# Editing a minibinder against a Sel1 repeat protein

A tyrosine stands on a helix of this Sel1 repeat family protein from Marinobacter, offering both an aromatic ring and a hydroxyl. Nearby are leucine, valine, alanine and methionine side chains, bordered by charged residues.

Target: MPRQYARRRVVMAVTFLMLLSPAVNGDESEQQMGVAREMVKVLEAYAVYKMGQYDLAFERYQALAKSGSHQGMYNLANMYANGVGVEQDNAKAFEWYLKGAEAGDKLSMSAVAEAYAQGLGTEADPNRADFWQAKATAESDHSR

Starting binder, 63 residues: MSLEELFEQLRELLEEINEMLGQPFDKNDIPVEEIQKKIKELKEIIEEIEEAQEEEEEEEEEE

That tyrosine is the target's Y46. The binder meets the site with two helices joined by a loop. All structures and binding outcomes here come from a prediction model, not from measurement. Each variant is built on and compared with the incumbent, the best design so far.

## R to H at position 11, I to E at position 35

This variant ranks worse. On the binder's first helix, H11 keeps the arginine's contact with target L19. On the second, I35 lies against target L43, Y46 and A47; glutamate gives up L43 and forms a salt bridge with target K50. A charge may suit this nonpolar patch poorly, though neither edit is tested alone.

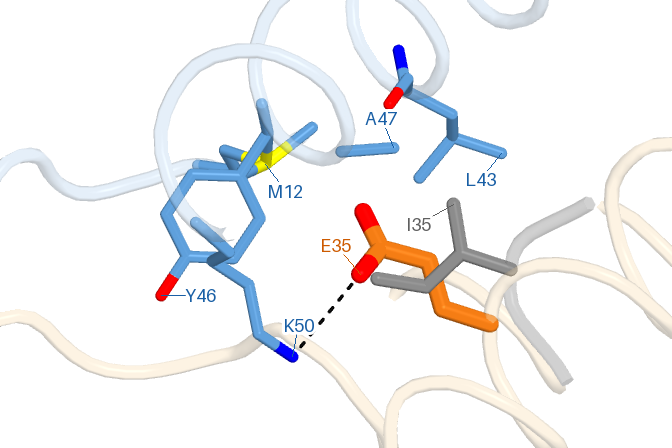
I to E at position 35 near target L43, Y46, A47 and K50, with the old side chain gray, the new one orange and target residues blue. In every panel, a dashed line is a polar contact in that particular model; the text counts only contacts that most of the models share.

## F to M at position 7, I to W at position 39

The predicted effect is positive, and both edits are carried forward. In the first helix, M7 keeps target S29 and Q32, loses M33 and adds a backbone hydrogen bond with Q32. In the second, W39 retains target L43 and E44, reaches V40 and hydrogen-bonds to E44. Tryptophan's broad ring and NH plausibly suit this mixed surface. The pose also shifts, costing binder K43 its salt bridge to target E44, so credit is hard to assign.

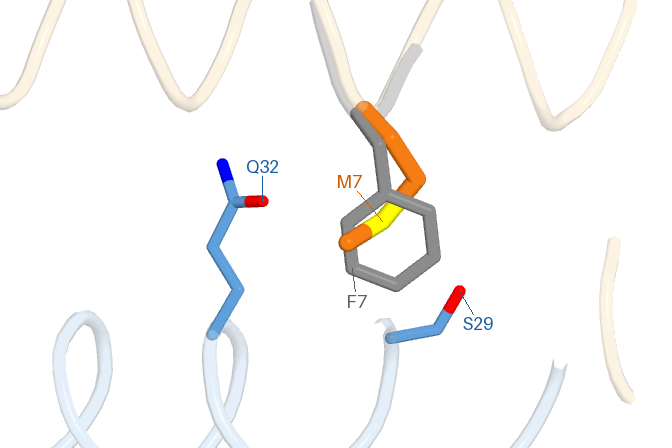
F to M at position 7 beside target S29 and Q32, with the old binder laid onto the new pose.

## G to A at position 22, F to P at position 25, I to V at position 35

This trio brings a predicted gain and becomes the incumbent. In the loop, A22 only grazes target L107, as glycine did. P25 trades phenylalanine's contacts with target Y49, Y74 and N78 for Y46 and Y49. The smaller V35 keeps target L43, Y46 and A47 but releases K50.

The backbones of binder Q23 and P24 now hydrogen-bond to target Y46, and P24 rests against target Y74. Proline's rigidity may shape the loop to fit the tyrosines, although no edit is isolated.

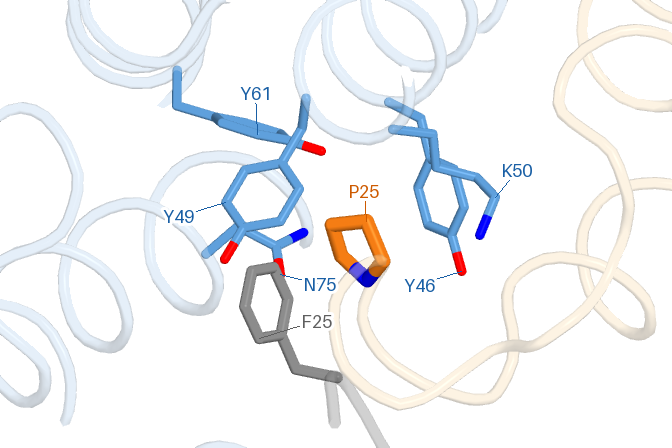
F to P at position 25 near target Y46, Y49 and K50, with the old binder laid onto the new pose.

## N to S at position 28, K to Y at position 38, E to A at position 57

The combination is predicted to be neutral, so the incumbent stays. Serine, also small and polar, preserves the loop asparagine's hydrogen bond to target Y46 and backbone bond with K50. On the second helix, Y38 only brushes target L43, where lysine made firmer contact. Position 57 stays clear of the interface.

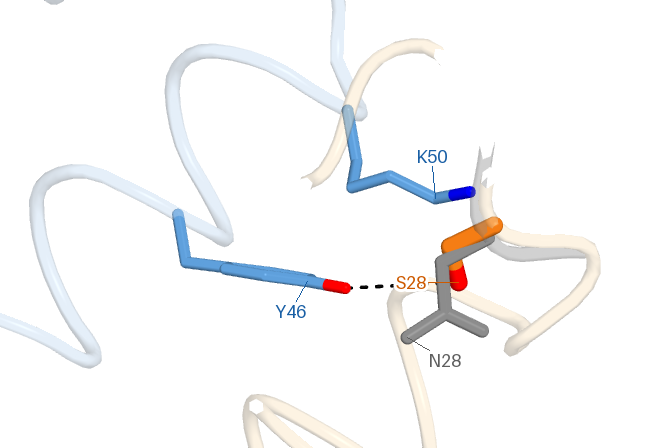
N to S at position 28 beside target Y46 and K50.

## D to N at position 26, W to I at position 39

A large predicted loss follows. Loop residue D26 leans on target Y49, whereas asparagine finds no lasting partner. Returning to I39 gives up target V40 and the hydrogen bond to E44. The pose shifts, and binder Q23 and P24 lose their backbone bonds to target Y46. Binder K43 regains its salt bridge, apparently without compensating.

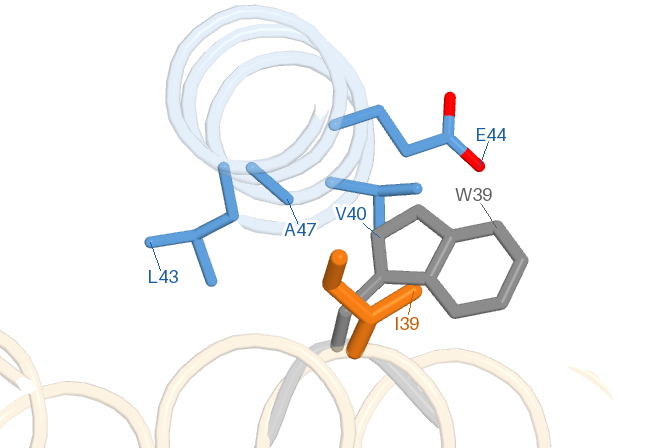
W to I at position 39 near target V40, L43, E44 and A47, with the old binder laid onto the new pose.

## D to N at position 26, I to V at position 30, W to I at position 39

This variant also ranks far worse. N26 and I39 shed the same contacts, while loop position 30 exchanges a backbone bond with target K50 for contact with Y46. Binder Q23 and P24 again let go of target Y46. The recurring pair of edits is the likely cause, but their shares cannot be separated.

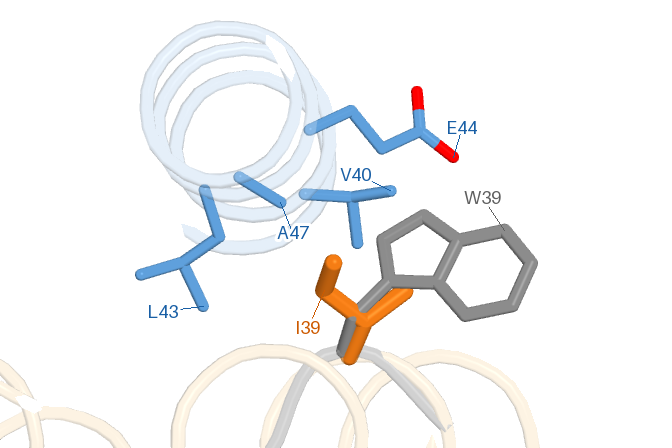
W to I at position 39 with target V40, L43, E44 and A47.

## Q to T at position 23, N to S at position 28

The ranking is essentially unchanged. T23 keeps the backbone bond to target Y46, which needs no particular side chain in principle. S28 maintains its bonds with target Y46 and K50. Binder P24 loses its bond to Y46, as in the earlier serine variant, suggesting that this one is dispensable.

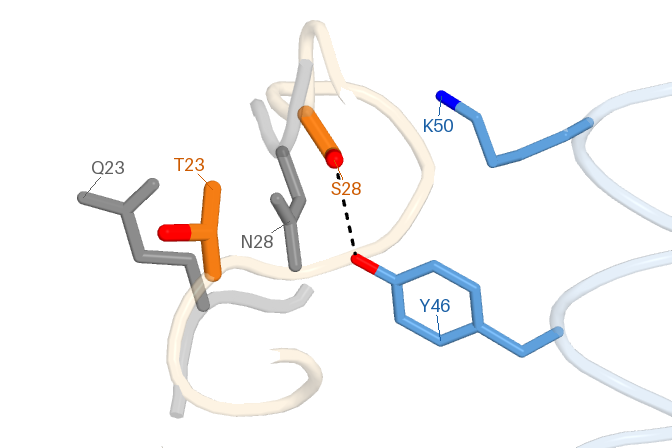
N to S at position 28 and Q to T at position 23, with target Y46 and K50.

## N to S at position 28, I to V at position 30

These loop edits are predicted to be neutral. S28 again stands in for asparagine, and V30 preserves isoleucine's backbone bond with target K50. Valine seems tolerated here, which supports blaming the earlier loss on positions 26 and 39.

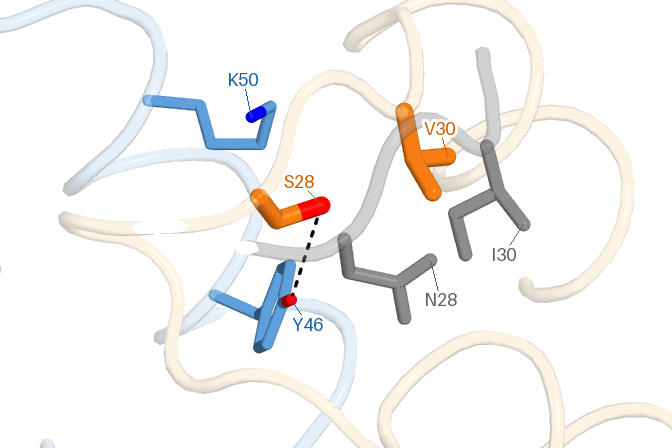
N to S at position 28 and I to V at position 30, with target Y46 and K50.

## W to K at position 39, E to Q at position 50

No real change in affinity is expected. K39 lacks tryptophan's hydrogen bond but still covers target V40, L43 and E44, presumably using its long hydrocarbon stem. Reaching V40, which isoleucine does not, may matter more than aromaticity. Farther along the second helix, Q50 loses glutamate's salt bridge to target R37, so that bridge looks optional.

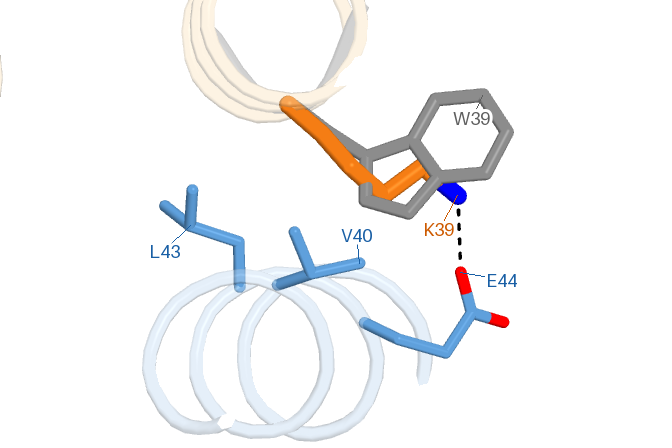
W to K at position 39 against target V40, L43 and E44.

## E to N at position 4, L to Y at position 21, E to Y at position 50

The predicted effect is negative. Position 4, early in the first helix, has no stable contact either way. Y21, late in that helix, meets target L43 and Y46 as leucine does. Y50 replaces the salt bridge with a hydrogen bond to target R37 and touches M33, while binder I46 loses R37. The bulkier rings may fit less well, but the contacts give no clear explanation.

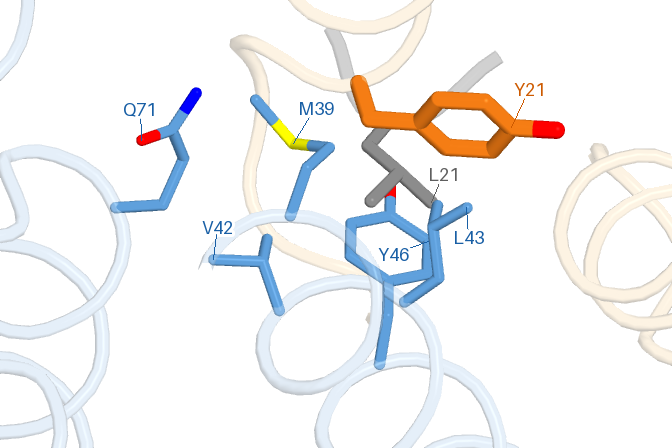
L to Y at position 21 near target M39, V42, L43, Y46 and Q71.

## E to G at position 4, L to F at position 42, E to D at position 50

This set is expected to reduce affinity sharply. G4 stays off the target, D50 keeps the salt bridge to target R37, and F42, on the second helix, meets the same target A36, M39 and V40 as leucine. These contacts do not account for the loss. Phenylalanine might crowd the interface, or glycine and aspartate might weaken the helices.

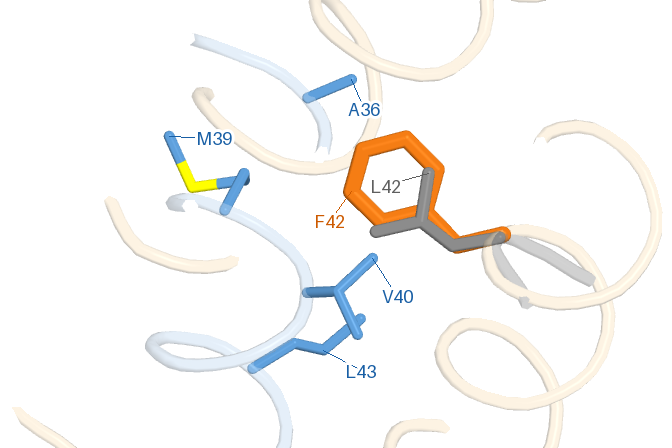
L to F at position 42 near target A36, M39, V40 and L43, with the old binder laid onto the new pose.

## N to V at position 18, N to Y at position 28

The pair is predicted to be strongly deleterious. On the first helix, position 18 goes from skimming target M39 to touching target V14. Y28 loses asparagine's bonds with target Y46 and K50, and binder Q23 and P24 also detach from Y46. Since serine is tolerated, the ring may be too large for this loop position, though V18 could contribute.

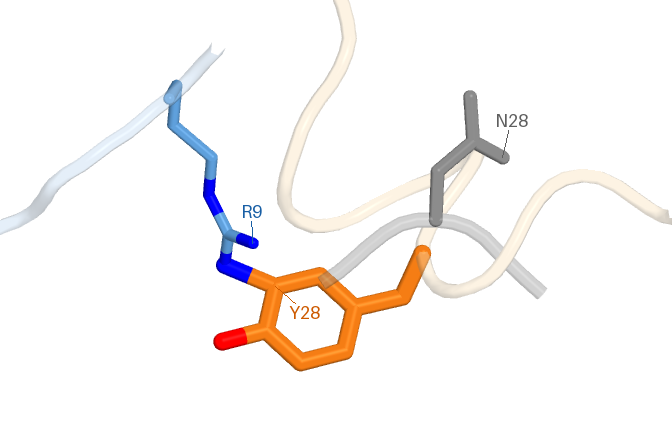
N to Y at position 28 with target R9, the old binder laid onto the new pose.

## P to S at position 24, Q to F at position 36

This variant ranks worse. S24 loses proline's hold on target Y46 and Y74, and binder Q23 loses its backbone bond too. On the second helix, F36 settles against target A47 and M51, which glutamine hardly reaches. That added nonpolar contact seems not to offset a looser loop.

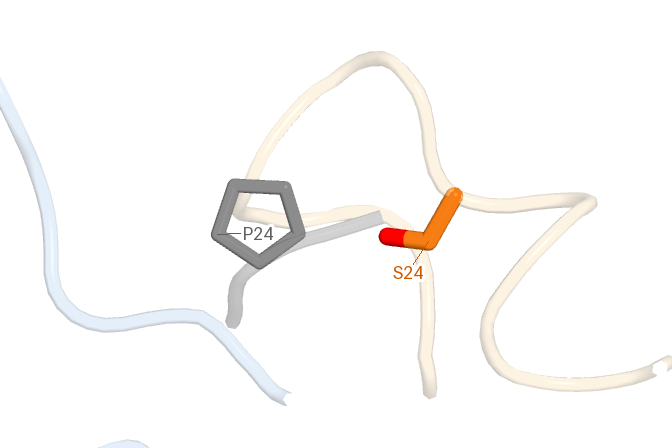
P to S at position 24, with the old binder laid onto the new pose and no target residue close enough to draw.

## D to N at position 29, V to I at position 35, K to D at position 43

The predicted loss is large, and the pose is too uncertain to read new contacts. In the incumbent, loop residue D29 grazes target K50, V35 sits against target L43, Y46 and A47, and K43 touches target V40. Aspartate at 43 might repel target E44, but that is conjecture. Isoleucine at 35 is compatible with the starting interface.

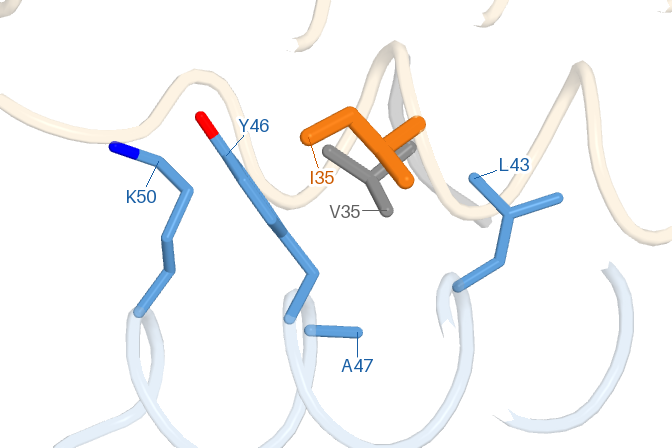
V to I at position 35 near target L43, Y46, A47 and K50, with the variant laid onto the earlier design's pose.

## N to L at position 28, V to W at position 32

Together these edits are expected to reduce affinity. L28 touches target Y46 and bonds to it through the backbone, but has no polar side chain and loses K50. Early in the second helix, V32 contacts target A47, K50 and M51; tryptophan keeps only A47, perhaps being too bulky. Binder L21 and Q23 also lose target Y46.

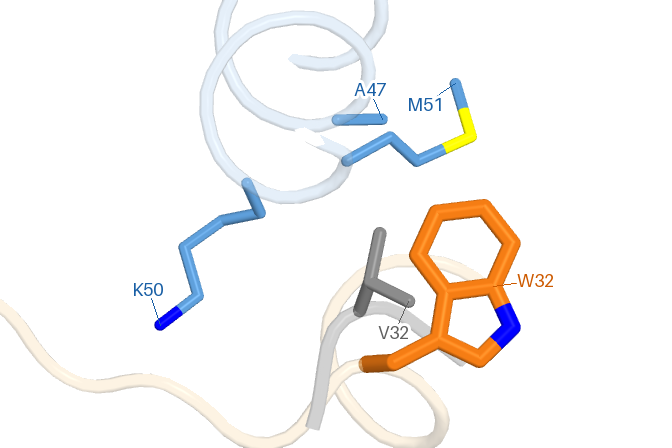
V to W at position 32 near target A47, K50 and M51.

## N to A at position 18, P to K at position 24

The result is a large predicted loss. A18 drops a marginal contact with target M39. K24 abandons target Y46 and Y74 and merely skims L107, while binder L21 and Q23 lose Y46 and P25 loses Y49. Both replacements of P24 accompany a disrupted loop, suggesting that proline holds its shape, though neither is tested alone.

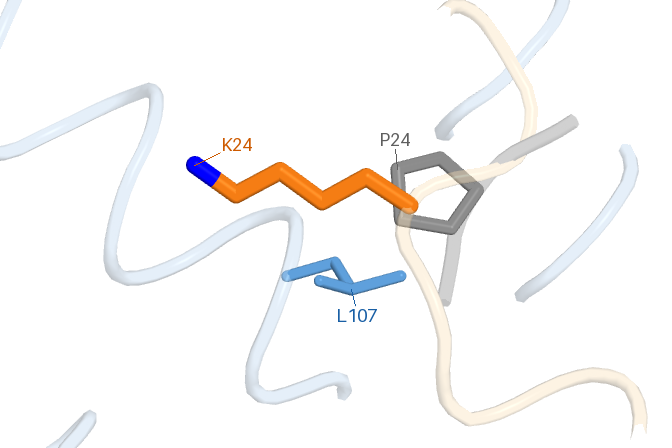
P to K at position 24 near target L107, with the old binder laid onto the new pose.

## What the predictions favor

The best design overall is the third variant, with M7, A22, P25, V35 and W39. It ranks better than the start, and its predicted interface is confident.

Final sequence: MSLEELMEQLRELLEEINEMLAQPPDKNDIPVEEVQKKWKELKEIIEEIEEAQEEEEEEEEEE

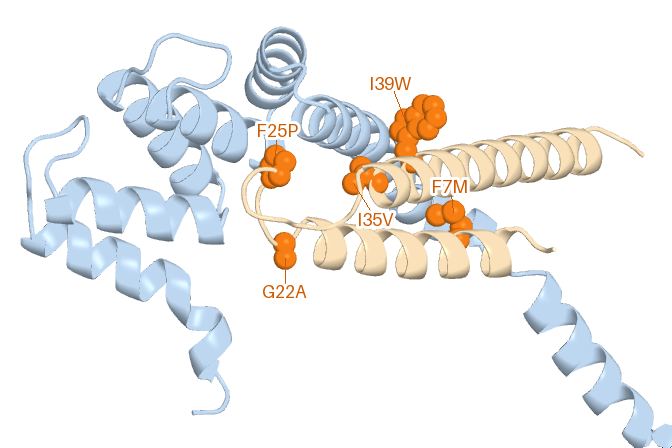
The final complex, with the target pale blue, the binder pale orange and side chains that differ from the start as orange spheres.

The predictions favor a loop fitted around target Y46, Y49 and Y74, with prolines at binder positions 24 and 25, D26 retained, and a small hydrogen-bonding residue, N or S, at 28. Every variant that loses the backbone bond from position 23 to target Y46 ranks worse.

On the helices, they favor aliphatic side chains at binder positions 10, 14, 17, 21, 32, 35, 42 and 46, covering the target from Q32 to M51, although several of these are never varied. Position 39 appears to suit a long side chain, W or K, that reaches target V40 as well as L43 and E44.

Because the edits come in groups, the cautions are inferences: avoid replacing P24, placing charge at 35, combining N26 with I39, or adding bulky rings at 21, 28, 32 or 42.